The target is a lipoyl-binding domain-containing protein from bacteria, and the sequence used here may represent a single domain of it.

Target sequence: MAAPSDRRYTRTHVWARRGDNGDVQVGLTHVPGTYLGEAVYVELPPLDAEVAIGEPVGLIESSSAVCEVVAPVSGIIVEINPAAEHSPETITADPYGEGWLLMVRPAAPAELDSLLTCEEYERLAG

The starting design is a minibinder of 80 residues: QEEESKARKILRFLRENLREKMPSFRSREEAEAFLKRAKREILEVIENREEFELFREIEREFREAMREKFGSPKRFRLQR

Predicted complex (target, then binder):
């Protein structure tokens, strides 16, 4: 699966996409699923938590493995995806779509521009 | 007046039964299957975020007990 071009990427396999209101949508790329298989559990920060770029802020767990979620931008958690919490398998089945994890209100909007493009990420992942 | 909802009664009962049932599971797969079934049923009765968060608390306790009994899953530390 090719990494979509409409978002930015980290070396820790997290994507970040700015929405119309400036909040940043966050999810995993397809790569963690190759190690996890089907996700069965997710732990995410609570609403209103403050996160810092590069900080581990969550976990995705399968029956055999655990993968950290590393914050791609600094800011405040303003939304958690209910589908990811209710049906964690969505995280690995549709990582770029319905399997998104968090919305972050960015404290430093320019951080997003410092992340990898999809081409740079695919070179790394591939 | 705060009456205890059906969901909260069921969640309290589940917490007690999950804790007592852990010794009887013979594998992580058996415990996972039980938890998956319980979650499906409980999500049908949960009415609000507070009840869902209570279920999440119970799920965390269950998974901690699973880790104590069967060991922790392998941690993959993806590139830092």
């Amino acid at each position: 699966m090719a990494a979509p071009s409409d978002r930015r990427y980290t070396r820790t396999h997290v994507w970040a996409r700015r929405g119309d209101n400036g909040d940043v949508q966050v999810g995993l790329t397809h790569v963690p699923g190759t190690y996890l298989g089907e996700a069965v559990y997710v732990e995410l920060p609570p609403l209103d938590a403050e996160v810092a770029i590069g900080e581990p802020v969550g976990l995705i767990e399968s029956s055999s493995a655990v993968c950290e979620v590393v914050a791609p931008v600094s800011g405040i958690i303003v939304e958690i995806n209910p589908a990811a919490e209710h049906s964690p398998e969505t995280i690995t089945a549709d990582p770029y779509g319905e399997g998104w994890l968090l919305m972050v209100r960015p404290a430093a909007p320019a951080e997003l521009d410092s992340l990898l493009t999809c081409e740079e990420y695919e070179r790394l992942a591939g | 007046q705060e009456e205890e909802s059906k969901a909260r009664k069921i969640l309290r009962f589940l917490r007690e039964n999950l804790r007592e049932k852990m010794p009887s599971f013979r594998s992580r797969e058996e415990a996972e299957a039980f938890l998956k079934r319980a979650k499906r049923e409980i999500l049908e009765v949960i009415e609000n975020r507070e009840e869902f968060e209570l279920f999440r608390e119970i799920e965390r306790e269950f998974r901690e007990a699973m880790r104590e009994k069967f060991g922790s899953p392998k941690r993959f530390r993806l590139q830092r």

The site on the target includes the acidic residues E43, E61, E68 and E85, the rings of H13, Y35, Y41 and H86, and a stretch of accessible backbone around V66. The binder meets it with its second and third helices and a C-terminal loop. All structures and outcomes described here are computed predictions, and none has been checked by experiment. Each candidate is made from, and compared with, the best design so far, called the baseline.

Once L43M is in the sequence, predicted affinity is about unchanged. In the binder's second helix, leucine rests against target H86, and methionine does the same. Either nonpolar side chain seems able to cover the ring, and the baseline keeps leucine.

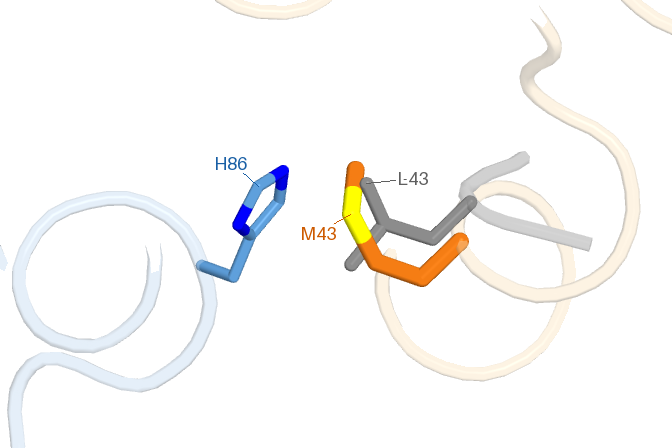
L43M beside target H86, with the old side chain in gray, the new one in orange and target residues in blue. These views use one predicted model apiece and draw its polar contacts as dashes; the text follows the consensus of the predictions, so the two can differ.

The candidate carrying R28N+R60F is predicted to underperform the baseline in binding and is set aside. In the baseline, R28 of the second helix touches target S63, while R60 of the third forms a salt bridge with target E43. The mutant cannot be placed reliably on the target. Losing the charge pair is a plausible cause, although the two mutations are not separated.

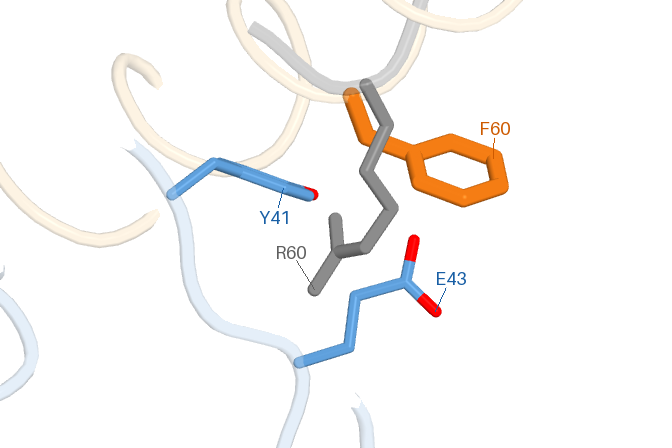
R60F with target Y41 and E43.

If the binder undergoes K74M, its complex is expected to form less readily, so lysine stays. This loop residue hydrogen-bonds through its backbone to the backbone of target S64 and V66, whereas the mutant has no dependable binding geometry. Methionine offers the same backbone groups, so these contacts do not explain the loss. The positive charge may help near an acidic target.

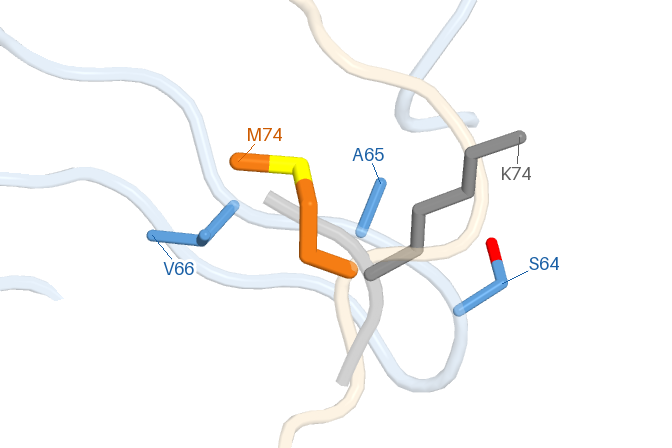
K74M with target S64, A65 and V66.

With E59R in the sequence, predicted affinity is far lower, and the mutation is dropped. Binder E59 lies against target Y41 from the third helix; with arginine, the structure of the complex becomes uncertain. That helix already carries R56, R60 and R63, so the glutamate may balance a positive cluster that another arginine would strain.

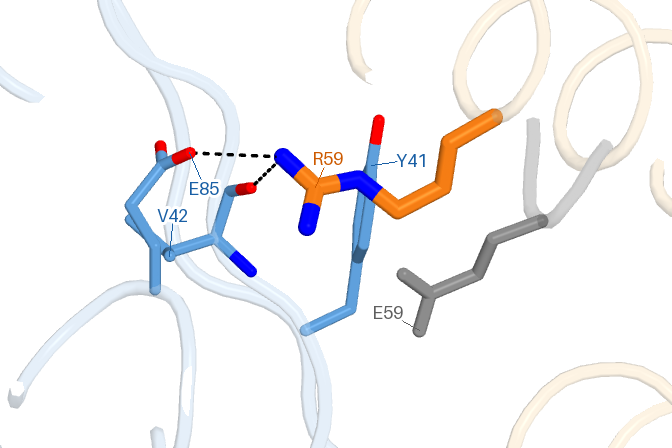
E59R with target Y41, V42 and E85.

A binder carrying R63Y+R67A falls short of the baseline in modelled binding and is not kept. In the third helix, Y63 preserves the arginine's hydrogen bond to the backbone of target V40 and its contact with Y41, and also leans on V40 and E61. Binder A67, however, loses the salt bridge to target E61 and finds no lasting partner. Elsewhere, binder E32 and P73 gain contacts with target S63 and S64, respectively. The added packing apparently fails to make up for removing the arginines.

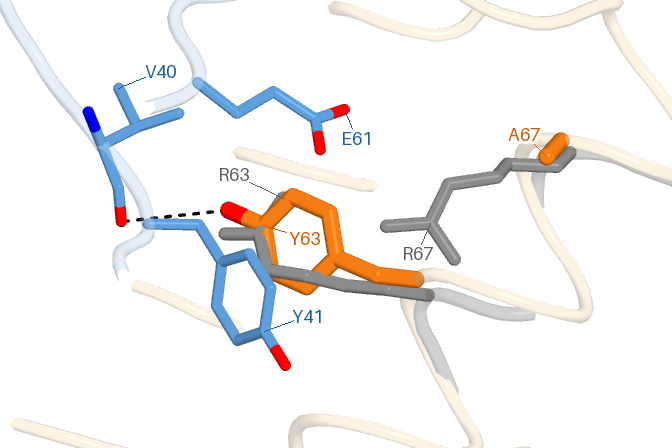
R63Y+R67A with target V40, Y41 and E61.

After K39D+P73W, the complex is predicted to form far less readily, and the baseline stands. Binder K39, in the second helix, hydrogen-bonds to the backbone of target E85 and H86, while P73 in the loop nestles against target E61, A65 and V66. No reliable arrangement emerges for the mutant. An aspartate side chain cannot donate hydrogen bonds as lysine does, and tryptophan may be too bulky, so either could be responsible.

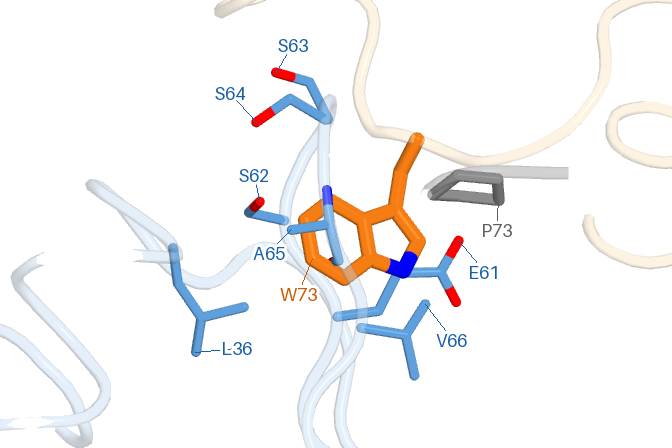
P73W, with the variant laid onto the earlier design's pose, beside target L36 and E61 through V66.

Once P73D alone is introduced, expected affinity is far lower, and this candidate is also discarded. Proline's fit against target E61, A65 and V66 gives way to an ill-defined complex. Aspartate would put a negative charge beside a glutamate and nonpolar side chains, which is probably unfavorable.

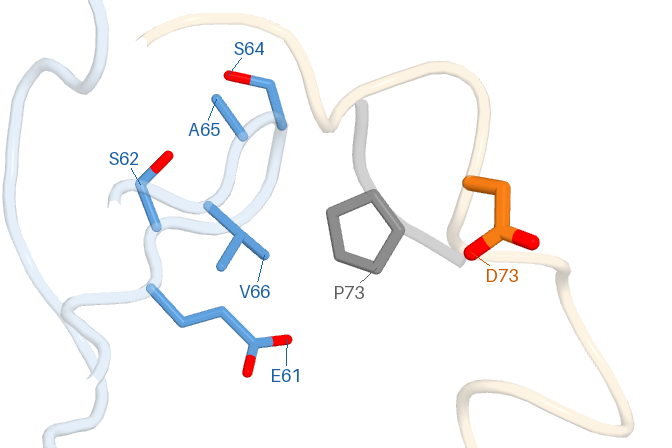
P73D, with the variant laid onto the earlier design's pose, beside target E61, S62, S64, A65 and V66.

The candidate carrying S72P+P73L outperforms the baseline in predicted binding and replaces it. Binder L73 keeps proline's contacts with target E61, A65 and V66 and extends to S64. Further along the loop, R75 gains contact with target V66 and L78 with target T12, although binder R56 loses its salt bridge to target E43. Position 72 makes no persistent contact before or after. Leucine may fill the surface better, and the new proline may stiffen the loop, but neither can be credited alone.

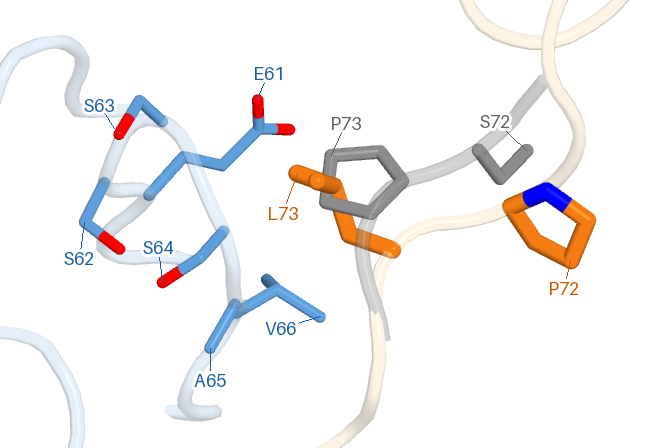
S72P+P73L with target E61 through V66.

If this new baseline undergoes R63I+L78N, the complex is expected to form far less readily, and neither mutation is retained. Beforehand, binder R63 lies against target Y41 and binder L78 against target T12; afterward, the binder's placement is unresolved. Shortening the helical side chain and removing its charge could be costly, as could making the loop residue polar.

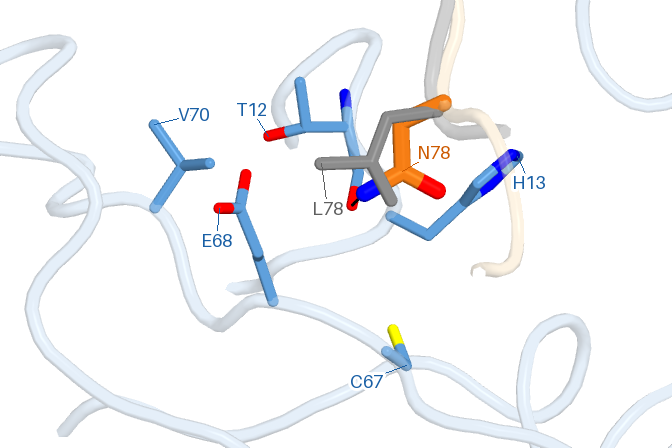
L78N with target T12, H13, C67, E68 and V70.

With E59V+K74S in place, predicted affinity drops sharply, and the baseline is unchanged. The binder adopts a different pose, in which position 59 meets target V40 instead of Y41. Position 74 gives up its backbone pairing with target V66 and only grazes target P56. The shift cannot be assigned to one mutation, though both positions also fare poorly when changed singly to other residues.

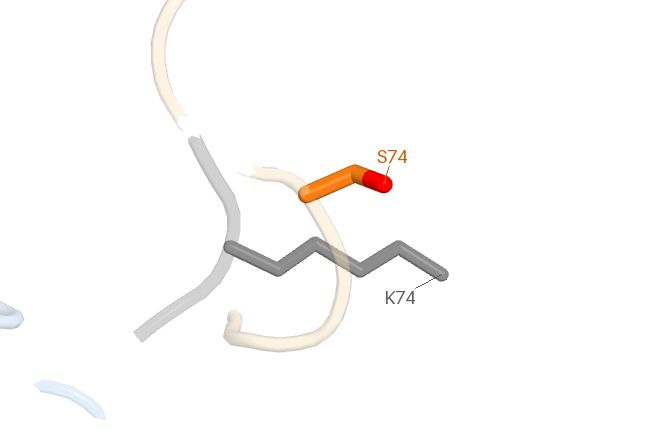
K74S, with the old binder laid onto the new pose and no target residue near enough to draw.

Carrying L73F, the binder is predicted to underperform the baseline by a wide margin, so leucine remains. Binder L73 fits against target E61, S64, A65 and V66, but the phenylalanine variant cannot be positioned with confidence. Together with the aspartate and tryptophan candidates, this suggests a surface that accepts a modest aliphatic side chain and tolerates neither negative charge nor aromatic bulk.

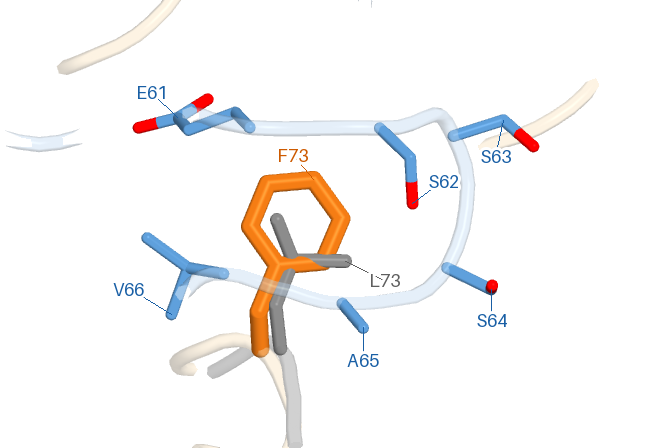
L73F with target E61 through V66.

If the binder undergoes F76I, its complex is predicted to form more readily, and this candidate becomes the baseline. In the loop, F76 touches target H13, P32, Y35 and C67, whereas I76 touches Y35 and A65 and preserves the backbone hydrogen bond with V66. Binder L78 moves from target T12 to P32 and Y35, and binder R56 recovers its salt bridge with target E43. The smaller branched side chain may leave room for L78 to settle on the nonpolar patch.

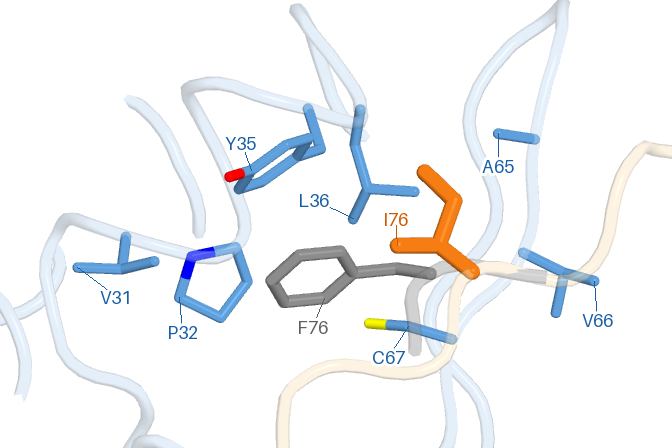
F76I with target V31, P32, Y35, L36, A65, V66 and C67.

Once K6L+Q79P is in the sequence, predicted affinity is higher, and both mutations are carried forward. Binder Q79 lies against target R11 and T12, while P79 rests on V31 and Y35 and hydrogen-bonds through its backbone to H13. Among other adjustments, binder R63 gains a salt bridge with target E61, and binder I76 trades target A65 for C67. Hydrogen bonds from binder K39 to target H86 and from binder K74 to target S64 are lost. Proline plausibly seats the end of the loop on nonpolar surface, but K6L may contribute too, even though this first-helix position has no stable target contact with either residue.

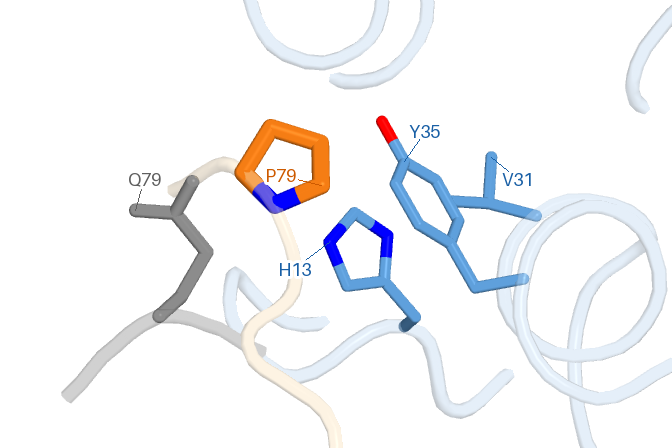
Q79P, with the old binder laid onto the new pose, beside target H13, V31 and Y35.

The candidate carrying K9R roughly matches the baseline in predicted binding and is not adopted. Neither residue engages the target steadily from the first helix, and the charge is conserved. Elsewhere, binder K39 regains its hydrogen bond to the backbone of target H86, while binder R63 loses its bond to that of target V40.

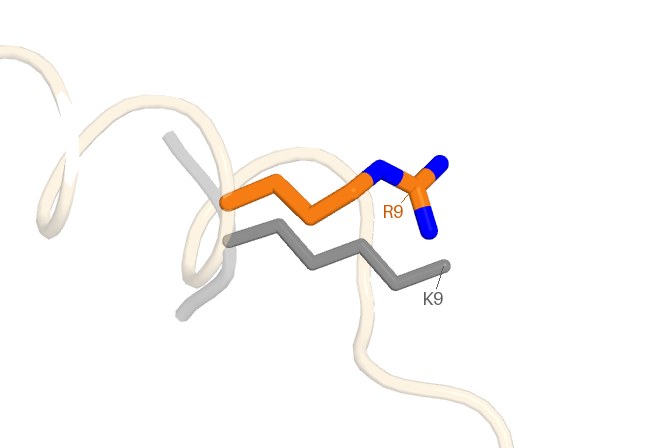
K9R, with no target residue near enough to draw.

After R60L, the complex is expected to form less readily, so arginine is kept. Binder R60 lies along target E43 and forms a salt bridge with it, whereas leucine only brushes target Y41 and E43. The neighboring bridge from binder R56 to E43 also disappears. This single mutation supports the inference from R28N+R60F that position 60 benefits from a positive charge.

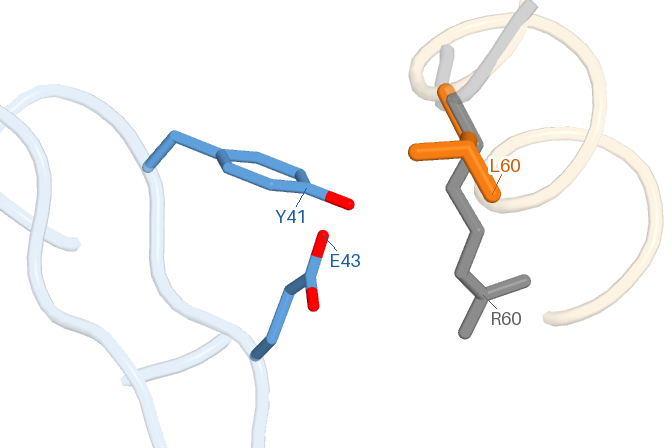
R60L with target Y41 and E43.

With L78F in the sequence, predicted affinity is essentially unchanged, and the baseline keeps leucine. In the loop, phenylalanine retains the contacts with target H13, P32 and Y35 and adds C67. The hydrogen bonds from binder K39 to target H86 and from binder K74 to target S64 return, but the losses include the salt bridge between binder R63 and target E61. The larger ring appears to be accommodated without net benefit.

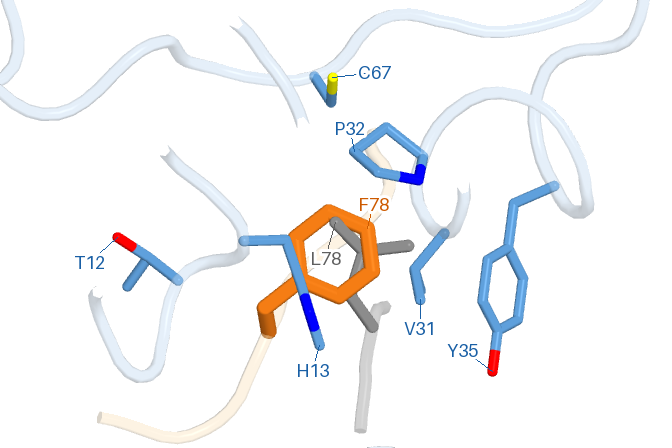
L78F with target T12, H13, V31, P32, Y35 and C67.

The best design overall carries K6L+S72P+P73L+F76I+Q79P. It is predicted to bind far better than the starting design, and its interface is modelled with confidence.

Final sequence: QEEESLARKILRFLRENLREKMPSFRSREEAEAFLKRAKREILEVIENREEFELFREIEREFREAMREKFGPLKRIRLPR

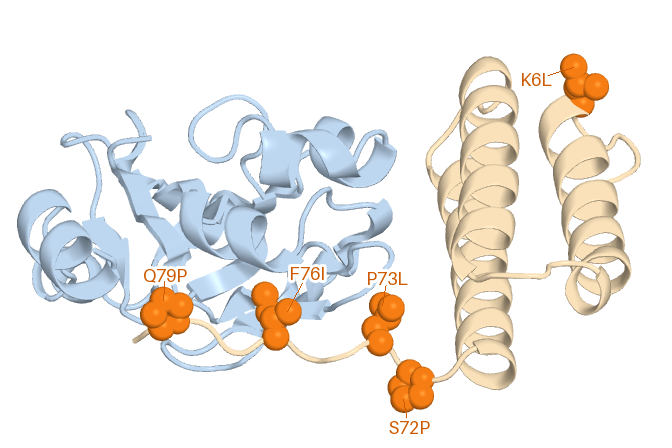
The final complex, with the target in pale blue, the binder in pale orange and the side chains that differ from the start as orange spheres.

For this target, the predictions favor a binder that pairs charged helices with a largely nonpolar C-terminal loop. On the third helix, R56 and R60 meet target E43, R63 meets target E61, R49 meets target E85, and E59 rests on target Y41. Binder K39, L43 and F52 gather around target H86, with methionine tolerated at 43, and binder K36 pairs with target E38. In the loop, K74 and I76 hydrogen-bond to the backbone of target V66, and R75 pairs with target E68. The favored loop has leucine at 73 following proline at 72, isoleucine at 76, leucine or phenylalanine at 78, and proline at 79, though each proline is assessed only alongside another mutation. The predictions argue against aspartate or an aromatic ring at 73, against nonpolar replacements for R60, and against the substitutions tried for E59 and K74. Less directly, since the evidence comes from paired mutations, they also discourage a polar residue at 78 and the removal of other positive charges facing the target.